Side-chain chemistry of a minibinder against a DUF551 protein

The site on this target, a DUF551 domain-containing protein from Escherichia, posed a mixed chemical problem. It combined aliphatic helix surfaces, strands bearing aromatic rings, and a proline-rich loop, with charged side chains and exposed backbone among them. A binder had to cover the nonpolar surface while compensating any polar group that it cut off from water. All structures and binding outcomes described here were computed rather than measured.

Target sequence: MINRTKLEHILEYARQQRRFGQHCKIPPGDMVEIVEIAMRKAGNSPVTPDSWISCSERMPAQDDWILIYSKHGEYMAGQVQGEYVELSDGTLSWLGNALYWMPLPEPPQEVNRG

Starting binder sequence: SSKSEVRKELARLASLFMKSGNPILISMFFILREAFPEAMRSREAREEFRELMEEFEAIYEIIEANS

The binder had 67 residues and three helices. In the starting model, helix 1 lay across the target's strands near Trp65 and Ala77. Helix 2 reached from the target's helical surface to the stretch between Met102 and Pro107, and helix 3 rested against the target's N-terminal region. Each round mutated the running best, which at first was the starting design. Every mutated residue below belongs to the binder.

1. When Met18 to Ile and Phe36 to Met were applied, binding was predicted to weaken. Met18 had rested against the target's Leu67 and Tyr75, and Phe36 against its Pro105 and Pro107. The variant could not be placed reliably, so its contacts were unknown. Isoleucine has less reach than methionine, and methionine offers no flat ring to a proline, so either mutation may have been responsible. Neither was kept.

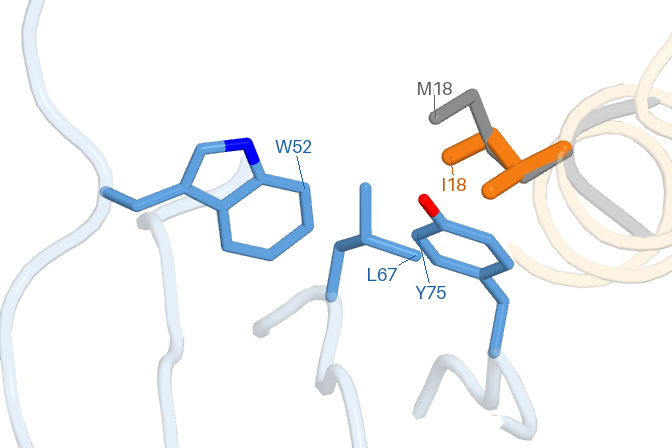
Met18 to Ile, overlaid on the earlier pose, with the old side chain gray, the new one orange, and target residues Trp52, Leu67 and Tyr75 blue. Here and below, any dashes link polar atoms that lie close in one sampled model; the discussion ignores those that don't recur across predictions.

2. After Arg33 to Leu, the binder showed a predicted loss in affinity relative to the running best, which stayed in place. Arg33 had lain along the target's Met102 and Pro105 while hydrogen bonding to the backbone of its Pro103. No dependable pose emerged for the variant. Leucine is shorter and its side chain cannot donate a hydrogen bond, which plausibly explained the loss.

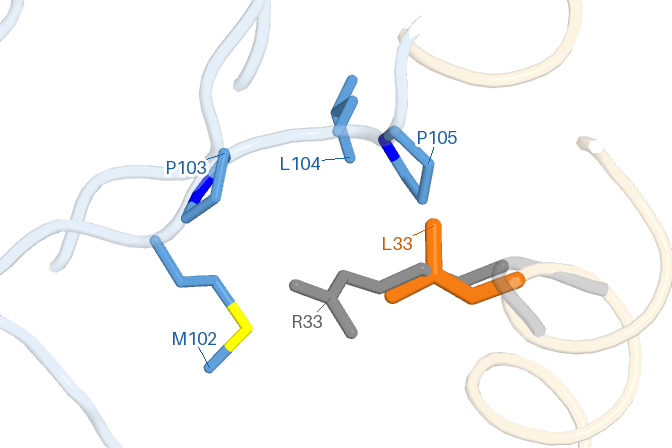
Arg33 to Leu, overlaid on the earlier pose beside target residues Met102 through Pro105.

3. For Arg12 to Leu with Arg33 to Ile, the computed effect on binding was unfavorable, and both were dropped. Arg12 had only grazed the target's Ser88, whereas Arg33 had bonded to the target backbone. The new binding geometry was uncertain. The result agreed with a need for arginine's length and polar tip at position 33, although a contribution from position 12 could not be excluded.

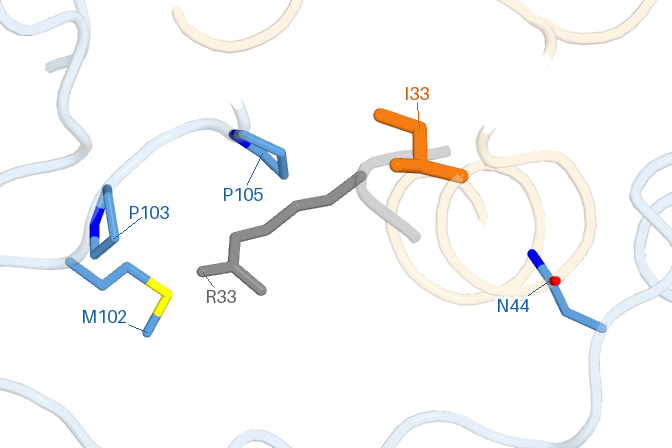
Arg33 to Ile, overlaid on the earlier pose with target residues Asn44, Met102, Pro103 and Pro105.

4. With Ile63 to Val, binding was expected to remain about the same. The shorter valine gave up isoleucine's contact with the target's Met31. The binder also shifted, and its Phe30, Leu52 and Phe56 left the target's Pro49, Lys41 and Ala38, respectively. The contacts did not explain why these losses cost so little. The starting design remained the running best.

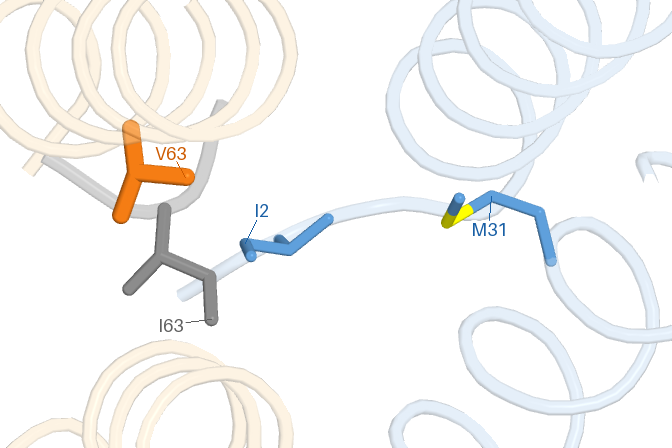
Ile63 to Val, with target residues Ile2 and Met31.

5. After Phe30 to Leu and Glu34 to Arg, modelled affinity fell below that of the running best. Phe30 had touched the target's Pro49 and Met102, and Glu34 its Val47. The pair removed an aromatic ring and reversed a charge one helical turn away, but with no trustworthy model of the new complex, the cause stayed unresolved. Neither was carried forward.

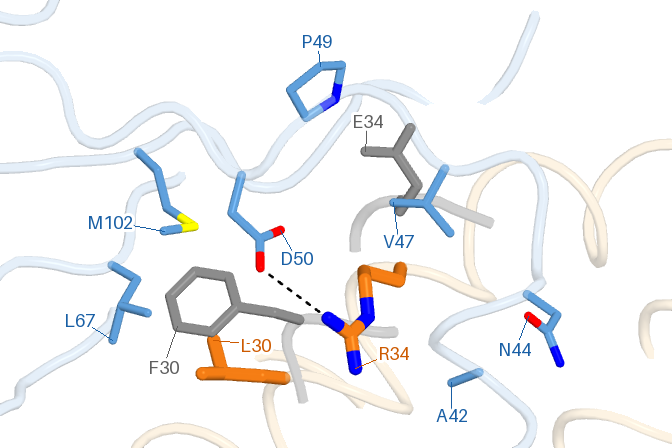
Phe30 to Leu and Glu34 to Arg, with target residues including Val47, Pro49 and Met102.

6. The predicted effect of Ser4 to Arg with Phe36 to Tyr was favorable, and this variant became the running best. Ser4 had made no lasting contact, but Arg4 lay against the target's Trp65, hydrogen bonded to its Gln79 and formed a salt bridge with its Glu86. Tyr36 met the target's Leu104, Pro105 and Glu106, where phenylalanine had met Pro105 and Pro107. As the pose shifted, binder Arg33 gained target Leu104 and helix 3 shed some contacts. A long, positive side chain suits an aromatic ring flanked by an acid, making Arg4 a plausible source of the gain, though it was not tested alone.

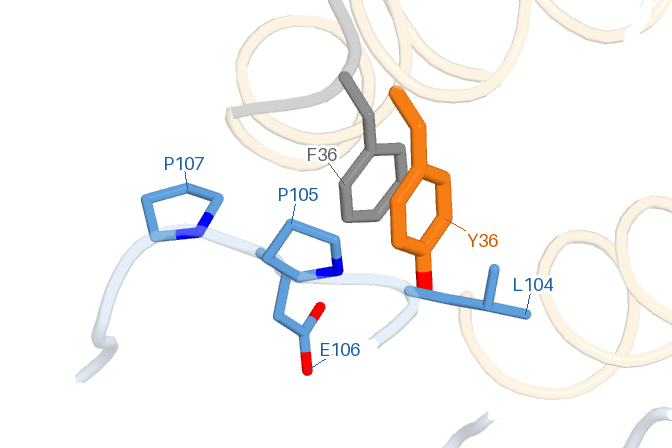
Phe36 to Tyr, with target residues Leu104 through Pro107.

7. When Ser15 to Thr and Tyr36 to Phe were applied, binding was predicted to strengthen, and both were kept. Thr15 preserved serine's hydrogen bond to the backbone of target Ala77, and Phe36 touched the same residues as tyrosine had. Binder Arg33 lost its contact with target Leu104. These contacts offered no clear reason for the gain, which could have come from the methyl group added at position 15, the hydroxyl removed at position 36, or both.

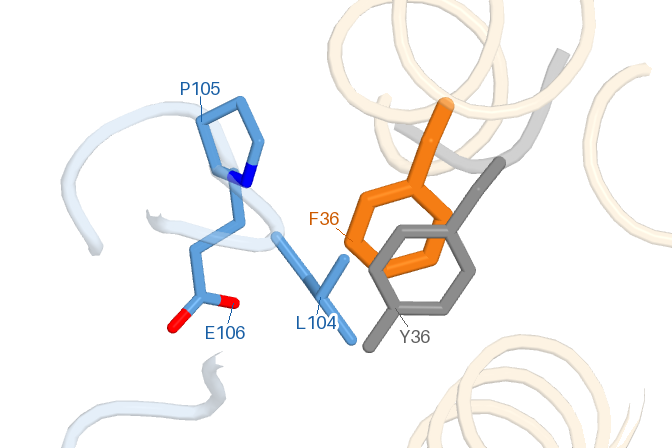
Tyr36 to Phe, with target residues Leu104, Pro105 and Glu106.

8. After Phe29 to Val and Arg41 to Lys, the binder showed a large predicted loss in affinity, and the pair was discarded. Phe29 had reached the target's Leu67 and Leu104, whereas valine made no sustained contact. Position 41 did not engage the target in either form. The binder moved, with its Arg33 gaining a contact and its Ile31, Phe36 and Ile59 losing others. Removing bulk at position 29 may have disturbed the seating of helix 2, although the mutations were not separated.

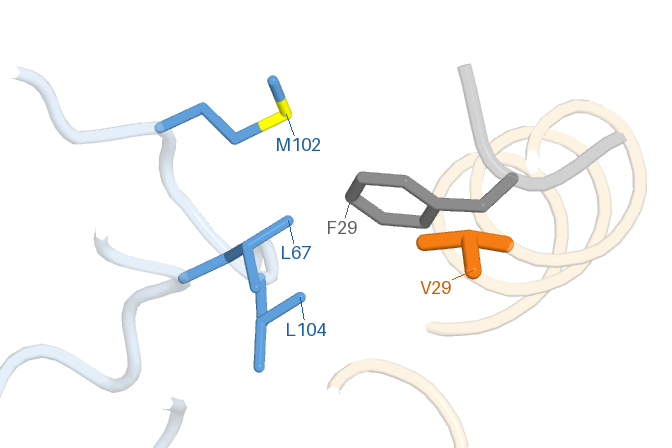
Phe29 to Val, with target residues Leu67, Met102 and Leu104.

9. For Lys19 to Ile with Glu51 to Gln, the computed effect on binding was strongly unfavorable. Lys19 had merely brushed the target's Tyr75, and Glu51 had no regular partner on the target, yet the variant could not be positioned with any certainty. The old contacts did not account for so large a loss. The running best was unchanged.

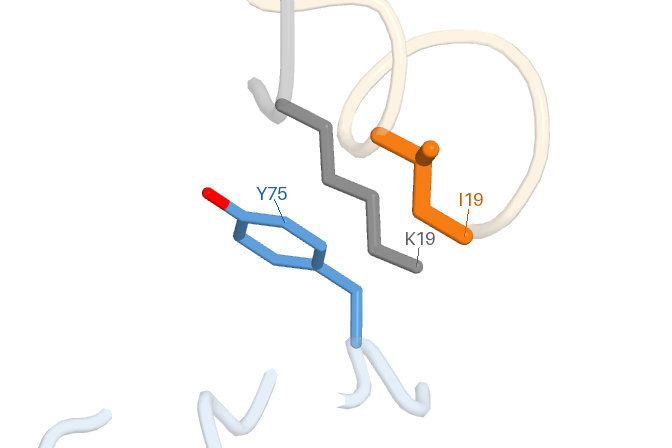
Lys19 to Ile, with target residue Tyr75.

10. When Lys3 to Glu was applied, binding was expected to strengthen, giving a new running best. Lys3 had by now lost its starting contact with target Pro107, and Glu3 also stayed clear of the target. The pose changed, however, so that binder Ser27 met target Ala38 and hydrogen bonded to the backbone of target Ala42. Meanwhile the binder's Phe30, Ile31 and Phe36 left the target's Val47, Ala42 and Leu104, respectively. The benefit was presumably indirect, perhaps because a negative charge near a helix's N-terminus tends to stabilize it.

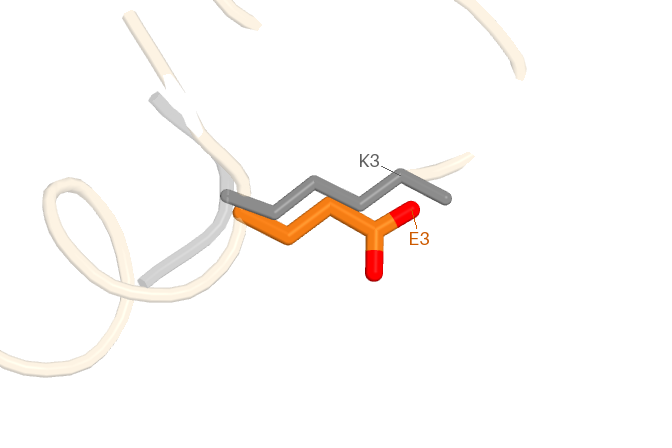
Lys3 to Glu, with the earlier binder overlaid on the new pose and no target residue near enough to draw.

11. After Phe36 to Tyr, this time alone, predicted affinity dropped relative to the running best. Tyrosine kept the ring's contact with target Pro105 and added Pro107. The binder shifted and made other new contacts, including a salt bridge from its Glu55 to target Lys41, but its Ser27 lost target Ala38 and Ala42, and its Ile62 lost target Met31. The hydroxyl seemed to promote a less favorable seating, suggesting that tyrosine had been a passenger in round 6. Phe36 stayed.

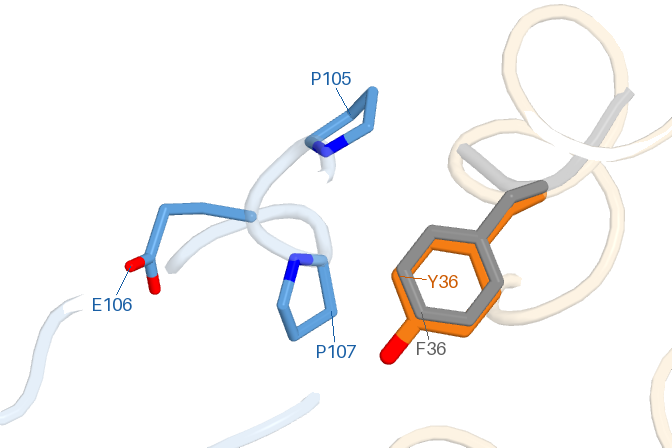
Phe36 to Tyr near target residues Pro105, Glu106 and Pro107, with the earlier binder overlaid on the new pose.

12. The modelled effect of Ile24 to Val on binding was essentially neutral. Isoleucine had touched the target's Ala38 and Met39, and valine touched its Val35 and Met39. Either branched, nonpolar side chain apparently suited this aliphatic face of the target helix. The running best kept Ile24.

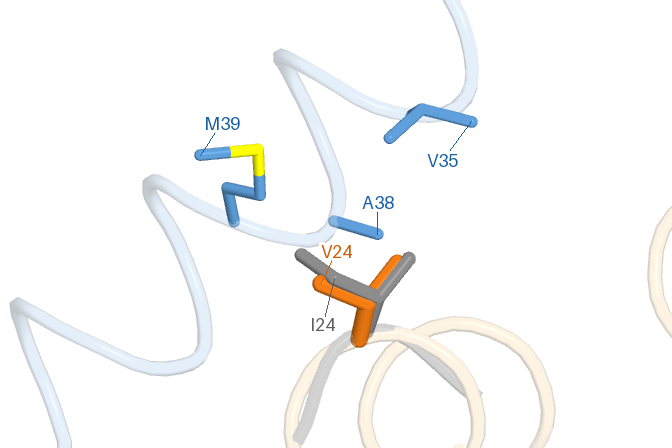
Ile24 to Val near target residues Val35, Ala38 and Met39, with the earlier binder overlaid on the new pose.

13. When Arg4 to Gly and Lys8 to Phe were applied, binding was predicted to weaken sharply, and neither was retained. Glycine lost arginine's bonds to the target's Gln79 and Glu86 and scarcely reached its Trp65. Phe8 kept lysine's contacts with target Trp65 and Ser88 and added Glu86 and Leu87. In the altered pose, binder Ala11 left target Trp65 and binder Ser27 lost its hydrogen bond. Added nonpolar contact probably could not make up for removing positive charge near an acidic residue, and glycine may also have loosened the helix.

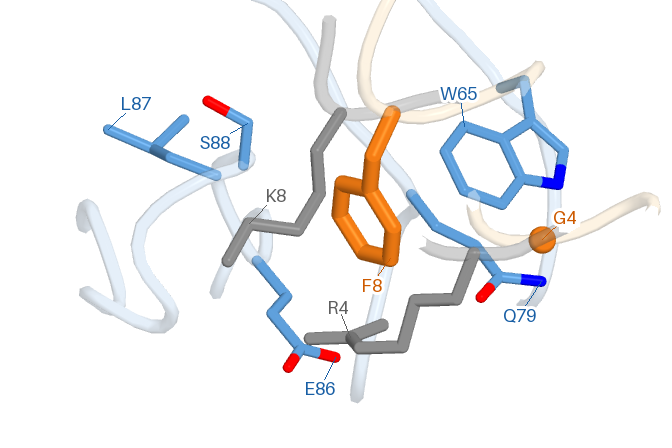
Arg4 to Gly and Lys8 to Phe, with target residues Trp65, Gln79, Glu86, Leu87 and Ser88.

14. After Ile62 to Met, computed affinity was on a par with the running best, which stood. The flexible methionine exchanged contact with target Met31 for target Ala14, Cys24 and Ile26, apparently an even trade. Binder Ser27 also lost its hydrogen bond to target Ala42, which cautioned against crediting that bond alone for round 10.

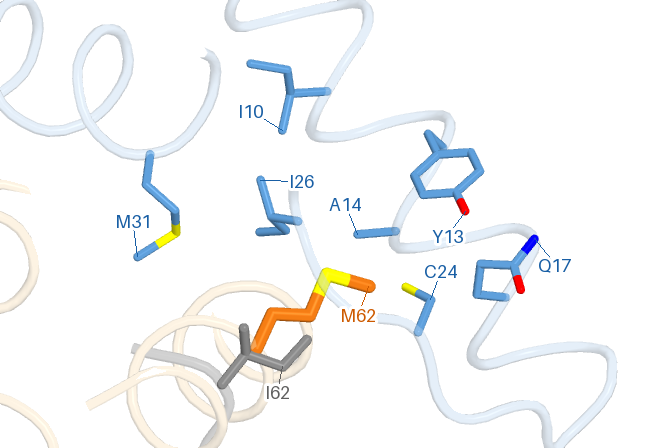
Ile62 to Met, with target residues including Ala14, Cys24, Ile26 and Met31.

15. For Lys19 to Asn with Phe36 to Tyr, the predicted effect on binding was about nil, and the pair was not adopted. Where lysine had skimmed target Tyr75, Asn19 lay against it and hydrogen bonded to its backbone. Tyr36 stayed on target Pro105, while binder Phe29 lost target Leu67 and Leu104, so those contacts were evidently not indispensable. Since tyrosine alone had been unfavorable, Asn19 may have offset its cost.

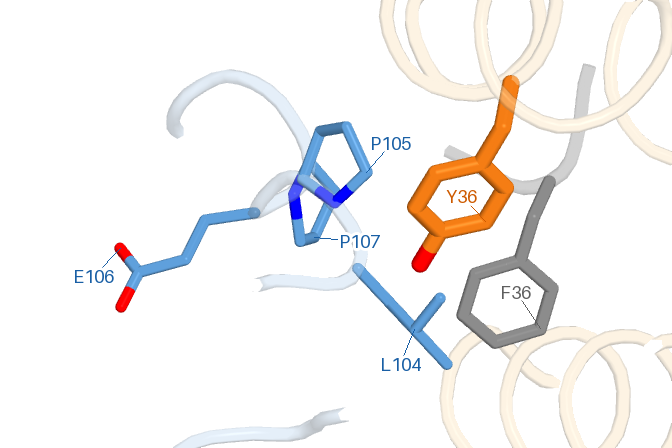
Phe36 to Tyr, with target residues Leu104, Pro105, Glu106 and Pro107.

16. With Phe30 to Asp and Phe36 to Leu, binding was expected to hold roughly steady. Position 30 left the target's Pro49 and Met102 for its Lys41, a reasonable neighbor for an acid, although no salt bridge was seen. Leu36 kept target Pro105 and added Leu104, which binder Leu10 now touched as well. These new contacts may have compensated for the missing rings. The running best retained both phenylalanines.

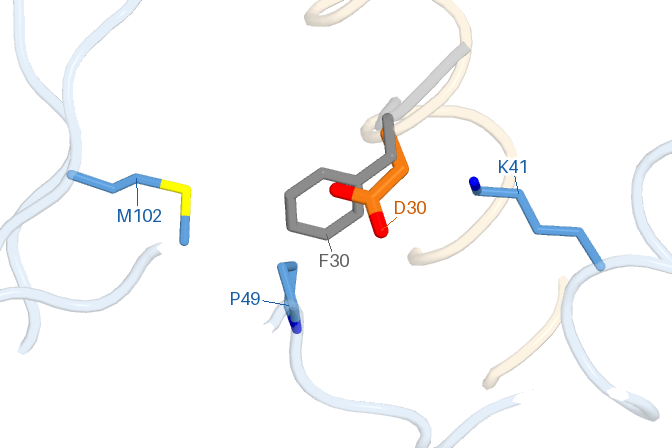
Phe30 to Asp, with target residues Lys41, Pro49 and Met102.

17. After Ile31 to Leu and Phe56 to Asp, predicted affinity fell far below that of the running best, and both were rejected. Position 31 moved from target Lys41 to Val35. Phe56 had covered target Ile34, but aspartate found no stable partner. The binder resettled, gaining contacts on the target's proline-rich loop and losing some made by its own Ala11 and Ser27. Placing a charge against a nonpolar helix face was the likelier cause, though neither mutation was isolated.

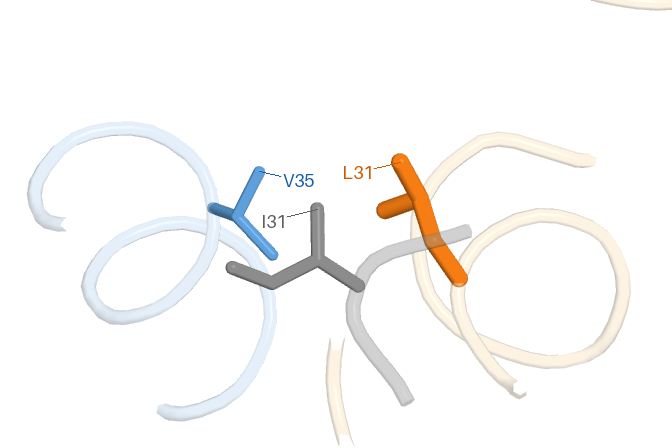
Ile31 to Leu near target residue Val35, with the earlier binder overlaid on the new pose.

18. The computed effect of Asn22 to Asp with Glu61 to Gln was negligible, leaving the running best as it was. Neither position held a persistent contact with the target in the running best or in the variant, which may explain why their changes in charge were tolerated. The pose did move, separating binder Ile62 from target Met31.

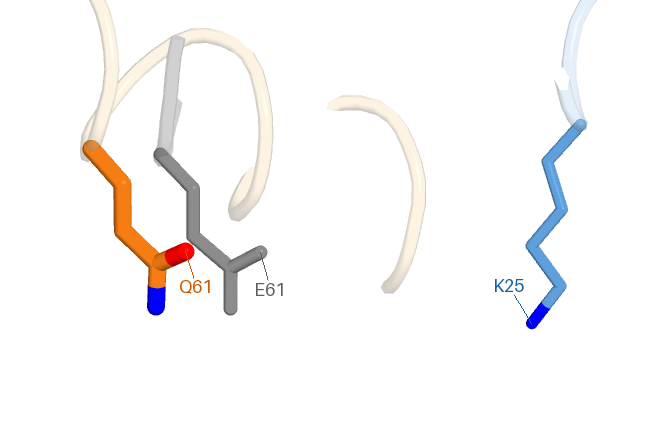
Glu61 to Gln, with target residue Lys25.

19. When Arg7 to Pro and Phe56 to Leu were applied, binding was predicted to weaken greatly, and neither was kept. Arg7 had lain against the target's Trp65 and Phe56 against its Ile34, but the variant yielded no reliable bound arrangement. Proline lacks the backbone NH used in helical hydrogen bonding and may have distorted helix 1, while the smaller side chain at position 56 could have added to the loss.

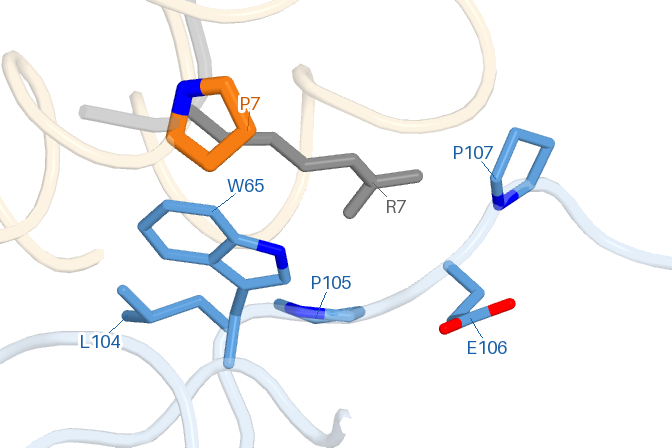
Arg7 to Pro, overlaid on the earlier pose with target residues Trp65 and Leu104 through Pro107.

The best design overall came from round 10. It differed from the start by Lys3 to Glu, Ser4 to Arg and Ser15 to Thr, and it ranked far higher in predicted binding, with a confidently modelled interface.

Final binder sequence: SSEREVRKELARLATLFMKSGNPILISMFFILREAFPEAMRSREAREEFRELMEEFEAIYEIIEANS

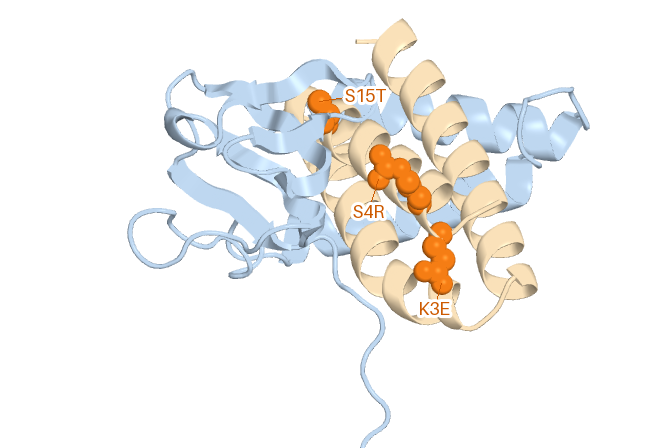
The final complex, with the target pale blue, the binder pale orange, and the side chains that differ from the start as orange spheres.

On binder helix 1, the predictions favored long, positive side chains around the target's Trp65. Arg4 reached the target's Gln79 and Glu86, while Arg7, Lys8 and the small Ala11 covered the tryptophan itself. Further along, binder Thr15 offered a hydroxyl to the backbone of target Ala77, and binder Met18 covered target Leu67 and Tyr75. Glutamate was preferred to lysine at binder position 3, despite making no direct contact.

On helices 2 and 3, the predictions favored arginine at position 33, bonded to the backbone of target Pro103, and phenylalanine over tyrosine at position 36, against target Pro105. Paired mutations also suggested keeping large nonpolar side chains at binder positions 29 and 56. Positions 24, 62 and 63 accepted other nonpolar residues, and Asp30 with Leu36 was tolerated.

The predictions argued against an aliphatic residue at binder position 33. On the evidence of pairs only, they also disfavored glycine or proline in helix 1, a small side chain at 29, an acid at 56, Ile18 with Met36, Leu30 with Arg34, and Ile19 with Gln51. Overall, they favored intact helices that laid nonpolar side chains on the target's nonpolar patches and brought hydrogen-bonding groups to its exposed backbone and its Glu86.